Researcher: The target is a helix-turn-helix DNA binding domain protein: MTTIAARPLNVIANEIKRDWAKPFYGAAPYLDAMAALGDIDERYGCYSAEFIVLGFLANSGSWRGQVARRIKKELTDILG

The starting antibody Fv is: VH: EVTLKESGPALVKPTQTLTLTCTFSGFSLSTPGVIVGWIRQPPGKALEWLANIFPEDDKRYNPSLKNRLTISKDTSKNQVVLTMTNMDPVDTATYYCARNNDGIFYVWGQGTMVTVSS VL: DIQMTQSPSSLSASVGDRVTITCLASEDIDDYLAWYQQKPGKAPKLLIYAADTLQSGVPSRFSGSGSGTDYTLTISSLQPEDFATYYCQQQDSLPSTFGGGTKVEIK

In silico complex, binder last:
């Protein structure tokens, strides 16, 4: 069994942008912020990366499909 | 359980400023991605979105009313406040606050009827 | 601004009837559409979001369909508690806008 380091948030964000061509307007600012972040321990201005990821997940319900399910699971796992 | 309740005056005179308070429980505006919004409905007419406020204090207003509307929050009191200036009889409506998740108003307050007349 | 044209404005139906309500958006809203039910004196209640996803606790006789600019709410077998006014709402862009409503009345 292998523990794999989490992908950087900016890498994940770029994959989201490729799969979700027209993001819901409420998710877009969180997605853009994720594109500027690496580690879950980083900060985006006065907000934690955790806050940013949670905000994205809370506004991603209309993003559907197999890629969406996989990445939402990946982000949930990063949050612990 | 998530609940919201609107409060404010039932009667306002033309030109006066309306202040409405939405008091809520079961969630906090510090919760990431949570939105509280205001919607109104004139008697017998369609719903009209007024404003949204985000936890990060981002505010969005209906452009047709933006010069008349101010939305603010008090996280410690679990309140969101809407102020609407220069009231007119056409603004007579039931005013709702609602929690928006994912762009959708899924939990609404009961609404408060505001009549604007002399 | 995205205009939502809802039709019909009213309809009369009997218990057990299949009821179809339509919403036409002035531009593509990419399935960012919700349906609400409103009874007199009450706040709207969410039925369907993302065009076709049923909200928790909503009976399966309600369904949504459509894409692009054309969206439909269907009640497969109308029940006495379904006599209400129904609204669509787009959430694709601000200002978020509602249809004019469809009043479903007992025949």
């Amino acid at each position: 069994m292998t523990t794999i380091a989490a992908r950087p948030l900016n890498v994940i964000a770029n994959e989201i942008k490729r799969d979700w061509a027209k993001p819901f307007y409420g998710a877009a600012p969180y997605l853009d912020a994720m594109a500027a972040l690496g580690d879950i321990d980083e900060r985006y201005g006065c907000y934690s990366a955790e806050f940013i990821v949670l905000g994205f997940l809370a506004n991603s319900g209309s993003w559907r499909g197999q890629v969406a399910r996989r990445i939402k699971k990946e982000l949930t796992d990063i949050l612990g | 359980e998530v609940t919201l309740k609107e409060s404010g005056p039932a009667l306002v005179k033309p030109t006066q400023t309306l202040t409405l308070t939405c008091t809520f429980s079961g969630f906090s505006l510090s919760t990431p991605g949570v939105i509280v919004g205001w919607i109104r409905q004139p008697p017998g007419k369609a719903l009209e979105w007024l404003a949204n406020i985000f936890p990060e204090d981002d505010k969005r207003y209906n452009p047709s009313l933006k010069n008349r509307l101010t939305i603010s929050k008090d996280t410690s009191k679990n309140q969101v406040v809407l102020t609407m200036t220069n009231m007119d009889p056409v603004d007579t409506a039931t005013y709702y606050c609602a929690r928006n998740n994912d762009g959708i108003f899924y939990v609404w307050g009961q609404g408060t009827m505001v009549t604007v007349s002399s | 601004d995205i205009q939502m044209t809802q039709s019909p404005s009213s309809l009369s139906a009997s218990v057990g009837d299949r009821v179809t309500i339509t919403c036409l958006a002035s531009e593509d809203i990419d399935d960012y559409l919700a349906w609400y039910q409103q009874k007199p004196g009450k706040a709207p209640k969410l039925l369907i979001y993302a065009a076709d996803t049923l909200q928790s606790g909503v009976p399966s006789r309600f369904s949504g369909s459509g894409s692009g600019t054309d969206y439909t709410l269907t009640i497969s077998s109308l029940q006495p508690e379904d006599f209400a006014t129904y609204y669509c709402q787009q959430q694709d862009s601000l200002p978020s806008t509602f249809g004019g409503g469809t009043k479903v009345e007992i025949k």

Modeller: Both the structures and the effects on binding are computed estimates, untested by experiment.

Researcher: Numbering each chain sequentially, how would you classify the effect of heavy-chain G33A + heavy-chain N52M + light-chain D92E on binding: increased, decreased or unchanged?

Modeller: Decreased, by prediction. In the starting template, heavy-chain Gly33 hydrogen-bonds through its backbone to target Asn59, heavy-chain Asn52 grazes target Tyr25, and light-chain Asp92 forms a salt bridge with target Lys22. The variant cannot be placed reliably, and no single replacement can be blamed.

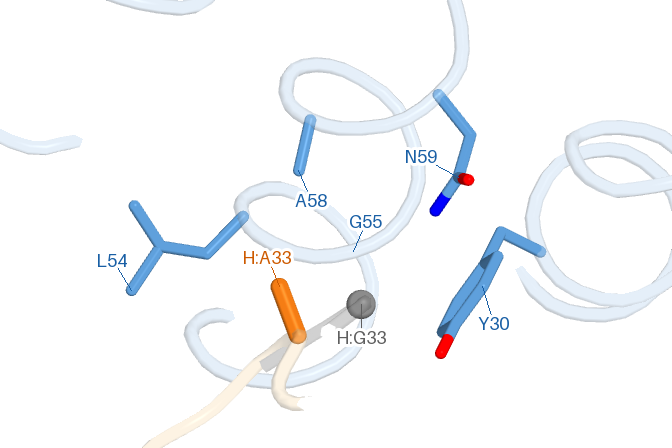
Heavy-chain G33A is shown with the old residue gray, the new orange, and target residues including Tyr30 and Asn59 blue. Throughout, dashed lines are the polar contacts of just the one model drawn; the text counts only contacts that most of the models share.

Researcher: Does heavy-chain P32L weaken or strengthen binding?

Modeller: It weakens predicted binding. This CDR-H1 proline rests against the target's helical residues Phe51 and Leu54. Leucine is also hydrophobic, yet gives no dependable pose, suggesting that proline's compact, rigid ring matters.

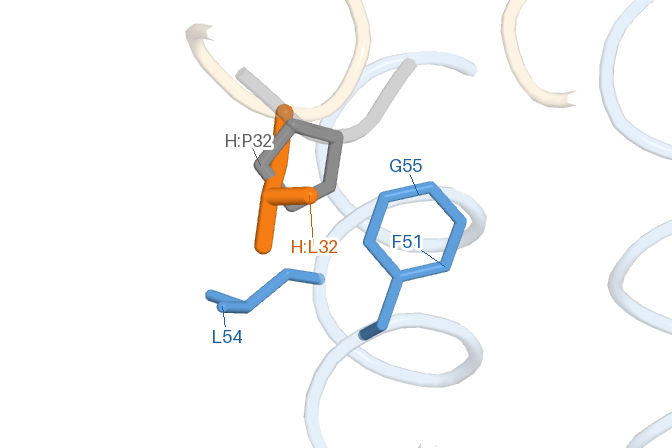
Heavy-chain P32L is shown with target Phe51, Leu54 and Gly55.

Researcher: Would heavy-chain D102L bind any differently from the template?

Modeller: Yes, more weakly, as modelled. This CDR-H3 aspartate lies against target Asn59 and hydrogen-bonds to the backbone of target Ser60 and Gly61. Leucine's side chain cannot hydrogen-bond, a plausible cause, though its placement is uncertain.

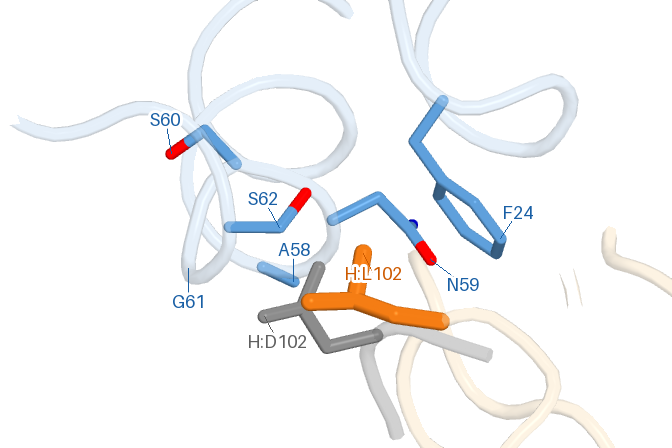
Heavy-chain D102L is overlaid on the earlier pose beside target Asn59, Ser60 and Gly61.

Researcher: Is binding increased, decreased or unchanged with heavy-chain P32F?

Modeller: Greatly decreased, in the prediction. Proline's fit against target Phe51 and Leu54 gives way to an unresolved arrangement. Phenylalanine costs more than leucine, consistent with limited room here.

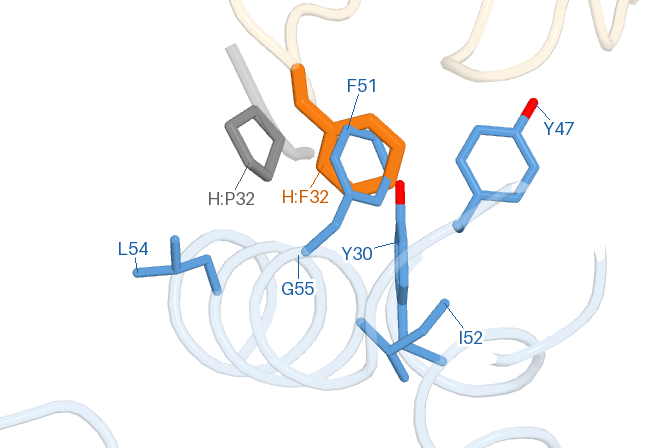
Heavy-chain P32F is overlaid on the earlier pose beside target Phe51 and Leu54.

Researcher: Does light-chain D31E weaken or strengthen binding?

Modeller: Neither; predicted binding is about steady, so the template stays. Both acidic residues only brush target Arg64 from CDR-L1, and glutamate's extra reach adds no firm interaction.

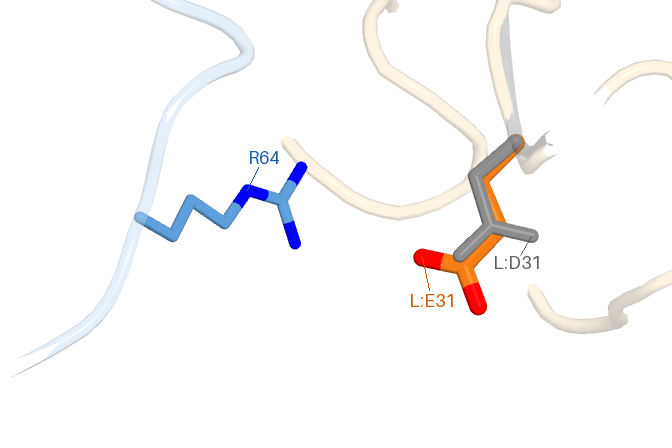
Light-chain D31E is shown with target Arg64.

Researcher: Would heavy-chain P55A make the antibody bind any differently?

Modeller: Yes, more strongly by prediction, and it joins the template. Proline and alanine both make only marginal contact with target Phe51, so the contacts don't explain the gain. Removing proline's backbone constraint may let CDR-H2 settle more comfortably.

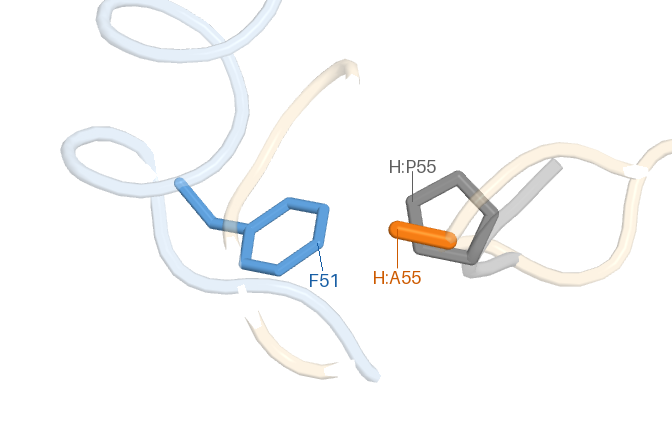
Heavy-chain P55A is shown with target Phe51.

Researcher: On this template, does heavy-chain D102L leave binding increased, decreased or unchanged?

Modeller: Sharply decreased, as computed. The aspartate here nestles against target Asn59, bonds to it through its own backbone, and hydrogen-bonds to target Gly61's backbone. Leucine again yields no trustworthy pose, and probably suits this polar patch poorly.

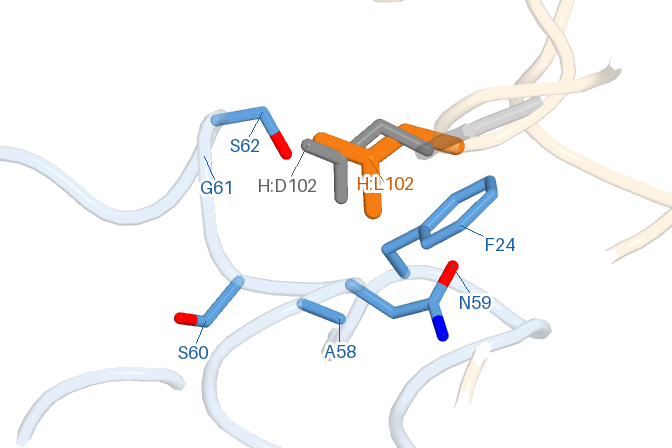
Heavy-chain D102L is superimposed on the earlier pose near target Asn59 and Gly61.

Researcher: Does heavy-chain P32Y + light-chain Q91F + light-chain S93F weaken or strengthen binding?

Modeller: It greatly weakens modelled binding. Beforehand, the proline meets target Phe51 and Leu54, the glutamine skims target Phe24 and Tyr25, and the serine skims that same tyrosine. The variant's contacts are uncertain. Three aromatic rings might crowd the interface, but this round cannot separate their effects.

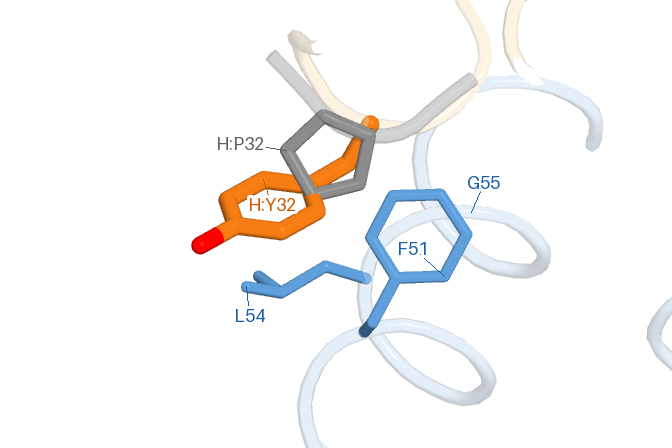
Heavy-chain P32Y is shown with target Phe51, Leu54 and Gly55.

Researcher: Would heavy-chain D102N bind any differently from the template?

Modeller: Yes, it is expected to bind more weakly. Asparagine still touches target Asn59 and bonds to target Gly61's backbone, now also leaning on that glycine, but the backbone hydrogen bond to target Asn59 disappears. Since the shapes are similar, aspartate's charge may help hold this geometry.

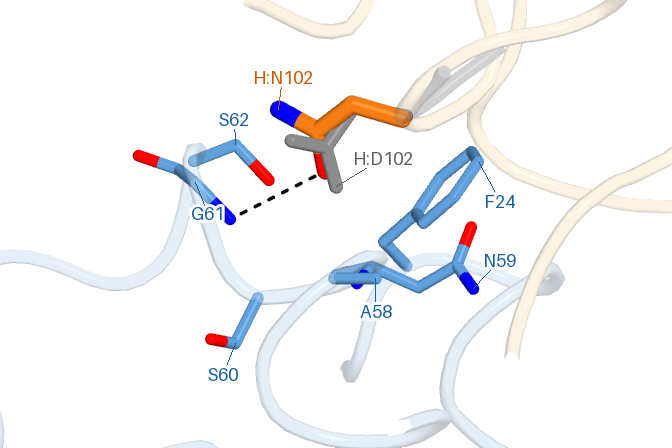
Heavy-chain D102N is shown with target Asn59, Ser60 and Gly61.

Researcher: Classify binding after heavy-chain G33F: increased, decreased or unchanged?

Modeller: Decreased, by prediction. Glycine's backbone bonds to target Asn59, whereas the phenylalanine variant has no reliable placement. Having no side chain probably lets glycine approach the target helix closely.

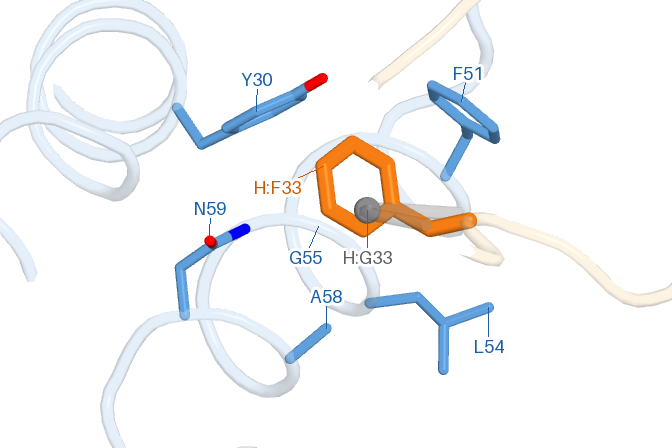
Heavy-chain G33F is shown with target Tyr30, Gly55 and Asn59.

Researcher: Does heavy-chain G33H weaken or strengthen binding?

Modeller: It weakens computed binding. The pose is too uncertain to tell whether the bond to target Asn59 survives. Polar and nonpolar rings both lose ground, which points to size or backbone flexibility.

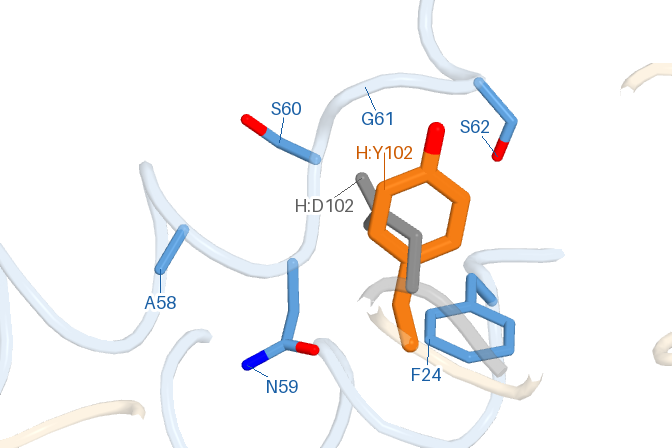
Heavy-chain D102Y is overlaid on the earlier pose beside target Asn59 and Gly61.

Researcher: One round comes between those two glycine replacements, on the same template. Would heavy-chain D102Y bind any differently?

Modeller: Yes, far more weakly, as predicted. Aspartate's bonds to target Asn59 and Gly61 have no dependable counterpart in the variant. Tyrosine can hydrogen-bond, but its bulky, uncharged side chain seems a poor substitute.

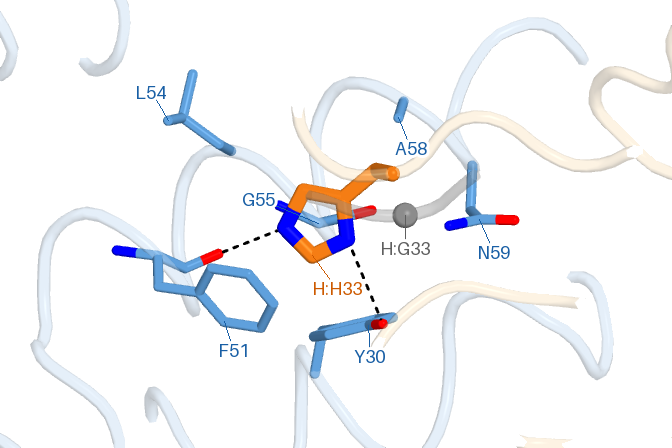
Heavy-chain G33H is shown with target Tyr30, Gly55 and Asn59.

Researcher: Is binding increased, decreased or unchanged with light-chain D31F?

Modeller: Essentially unchanged in the prediction, and the template keeps aspartate. Its faint contact with target Arg64 vanishes, and phenylalanine finds no lasting partner. Together with the glutamate result, this suggests a tolerant position.

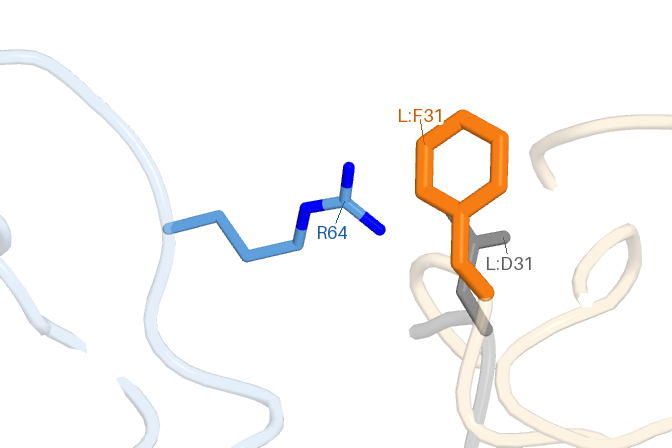
Light-chain D31F is shown with target Arg64.

Researcher: Does light-chain D92R weaken or strengthen binding?

Modeller: It strengthens predicted binding and enters the template. The CDR-L3 salt bridge with target Lys22 is lost, but arginine lies against that lysine and hydrogen-bonds to its backbone. These contacts may compensate for bringing two positive residues together.

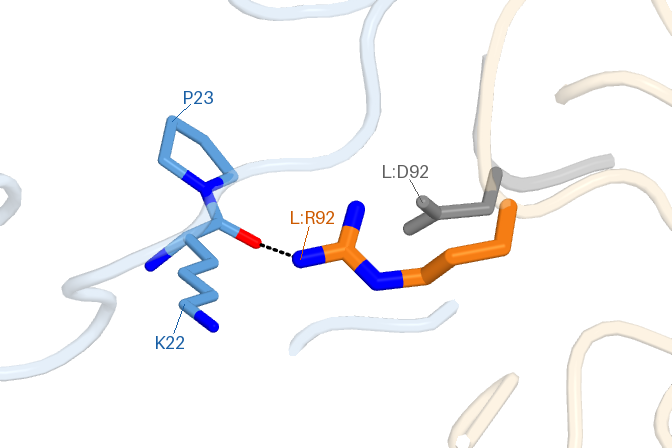
Light-chain D92R is shown with target Lys22 and Pro23.

Researcher: Would heavy-chain D58K + heavy-chain N101Q + light-chain R92D bind any differently?

Modeller: Yes, much more weakly, as modelled. At heavy-chain 58, lysine firms up a glancing contact with target Pro29; at heavy-chain 101, glutamine loses a slight one with target Ala58. Light-chain Asp92 gives up target Lys22 and merely brushes target Tyr25. Elsewhere, heavy-chain Glu56 gains packing with target Tyr47, while light-chain Tyr32 loses it with target Phe24. No replacement is isolated as the cause.

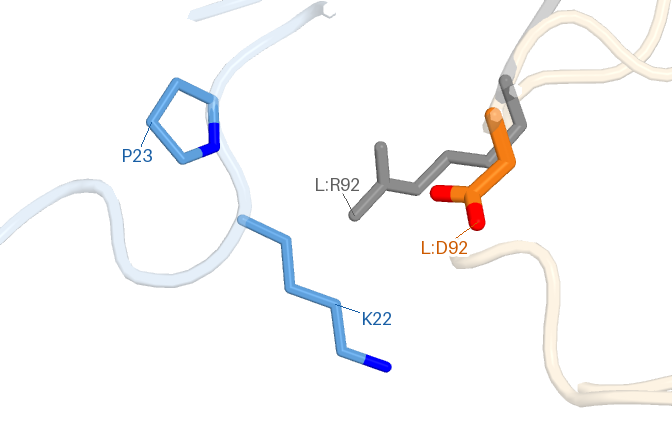
Light-chain R92D is shown with target Lys22 and Pro23.

Researcher: Classify binding after heavy-chain E56F + heavy-chain D58K + light-chain R92D: increased, decreased or unchanged?

Modeller: Increased, by prediction, and all three carry forward. Heavy-chain Glu56 hydrogen-bonds to target Tyr30 and rests against it and target Phe51. Phenylalanine instead sits among target Pro29, Tyr30, Ala33, Tyr44, Tyr47 and Ile52, a largely hydrophobic patch suited to an aromatic ring. Heavy-chain Lys58 again meets target Pro29, and light-chain Asp92 trades arginine's contacts for the salt bridge with target Lys22.

Heavy-chain Gly33 and Asn52 gain hydrogen bonds to target Tyr30 and Tyr25 respectively, and heavy-chain Ile35 reaches target Phe24, while heavy-chain Phe54 loses packing with target Gly26 and Tyr30. The new phenylalanine is a plausible contributor, but it is never tried alone, and the previous round also alters heavy-chain Asn101.

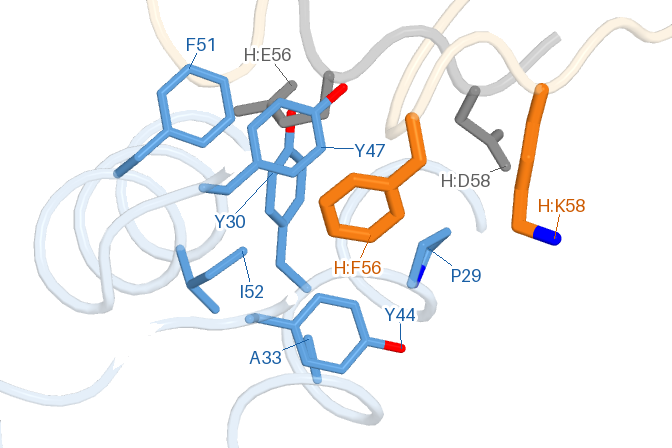
Heavy-chain E56F + heavy-chain D58K is shown with target Pro29, Tyr30, Tyr44, Tyr47 and Ile52.

Researcher: Does heavy-chain D102E + heavy-chain Y106D + light-chain S93D weaken or strengthen binding?

Modeller: It weakens predicted binding. Heavy-chain Glu102 touches target Phe24 and Asn59 and keeps the bond to target Gly61, but loses those to target Asn59 and Ser60. Before and after, heavy-chain 106 has no stable target contact and light-chain 93 only grazes target Tyr25. Heavy-chain Ile35, Asn52 and Ala55 lose their interactions with target Phe24, Tyr25 and Pro29 respectively. Glutamate may be too long, though the three effects cannot be separated.

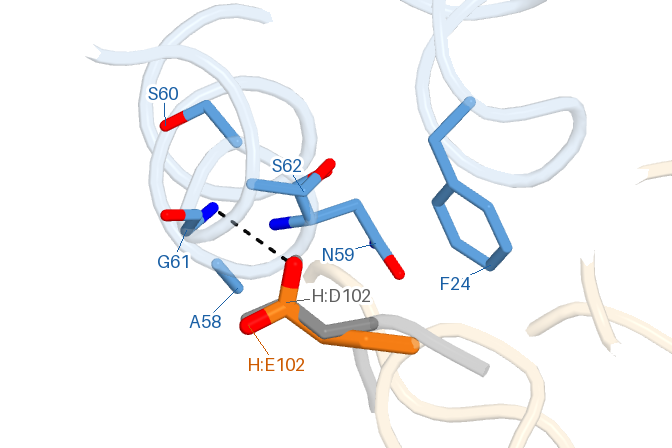
Heavy-chain D102E is shown with target Phe24, Asn59, Ser60 and Gly61.

Researcher: Which design ranks highest overall?

Modeller: The one differing from the start by heavy-chain P55A + E56F + D58K. It is predicted to bind far better, with a confidently modelled interface: VH: EVTLKESGPALVKPTQTLTLTCTFSGFSLSTPGVIVGWIRQPPGKALEWLANIFAFDKKRYNPSLKNRLTISKDTSKNQVVLTMTNMDPVDTATYYCARNNDGIFYVWGQGTMVTVSS VL: DIQMTQSPSSLSASVGDRVTITCLASEDIDDYLAWYQQKPGKAPKLLIYAADTLQSGVPSRFSGSGSGTDYTLTISSLQPEDFATYYCQQQDSLPSTFGGGTKVEIK

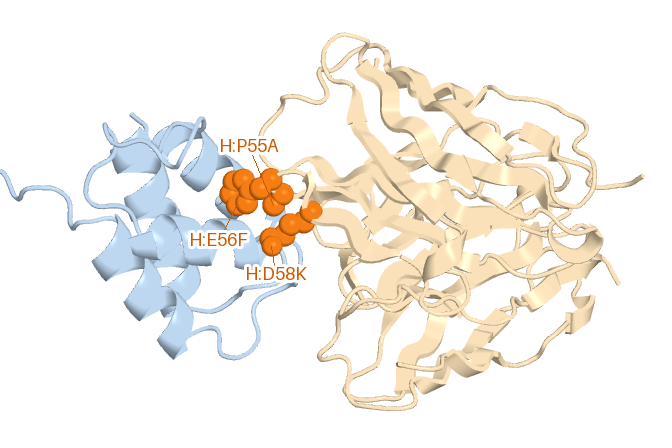
The final complex shows the target pale blue, the antibody pale orange, and side chains differing from the start as orange spheres.

Researcher: What does this target want from a binder?

Modeller: The predictions favor compact heavy-chain Pro32 and Gly33 against target Phe51, Leu54 and Asn59, and short, acidic heavy-chain Asp102 beside target Asn59 to Gly61. In CDR-H2, they favor small Ala55 and, as a combination, aromatic Phe56 with long Lys58, around target Pro29 and Tyr30.

Light-chain Tyr32 and Leu94 complete the interface at target Ser62 and Tyr25. Light-chain 92 should engage target Lys22: arginine ranks higher as a lone replacement, although the best design uses aspartate. Light-chain 31 appears permissive. The predictions argue against bulk at heavy-chain 32 and 33, and against neutral or larger side chains at heavy-chain 102.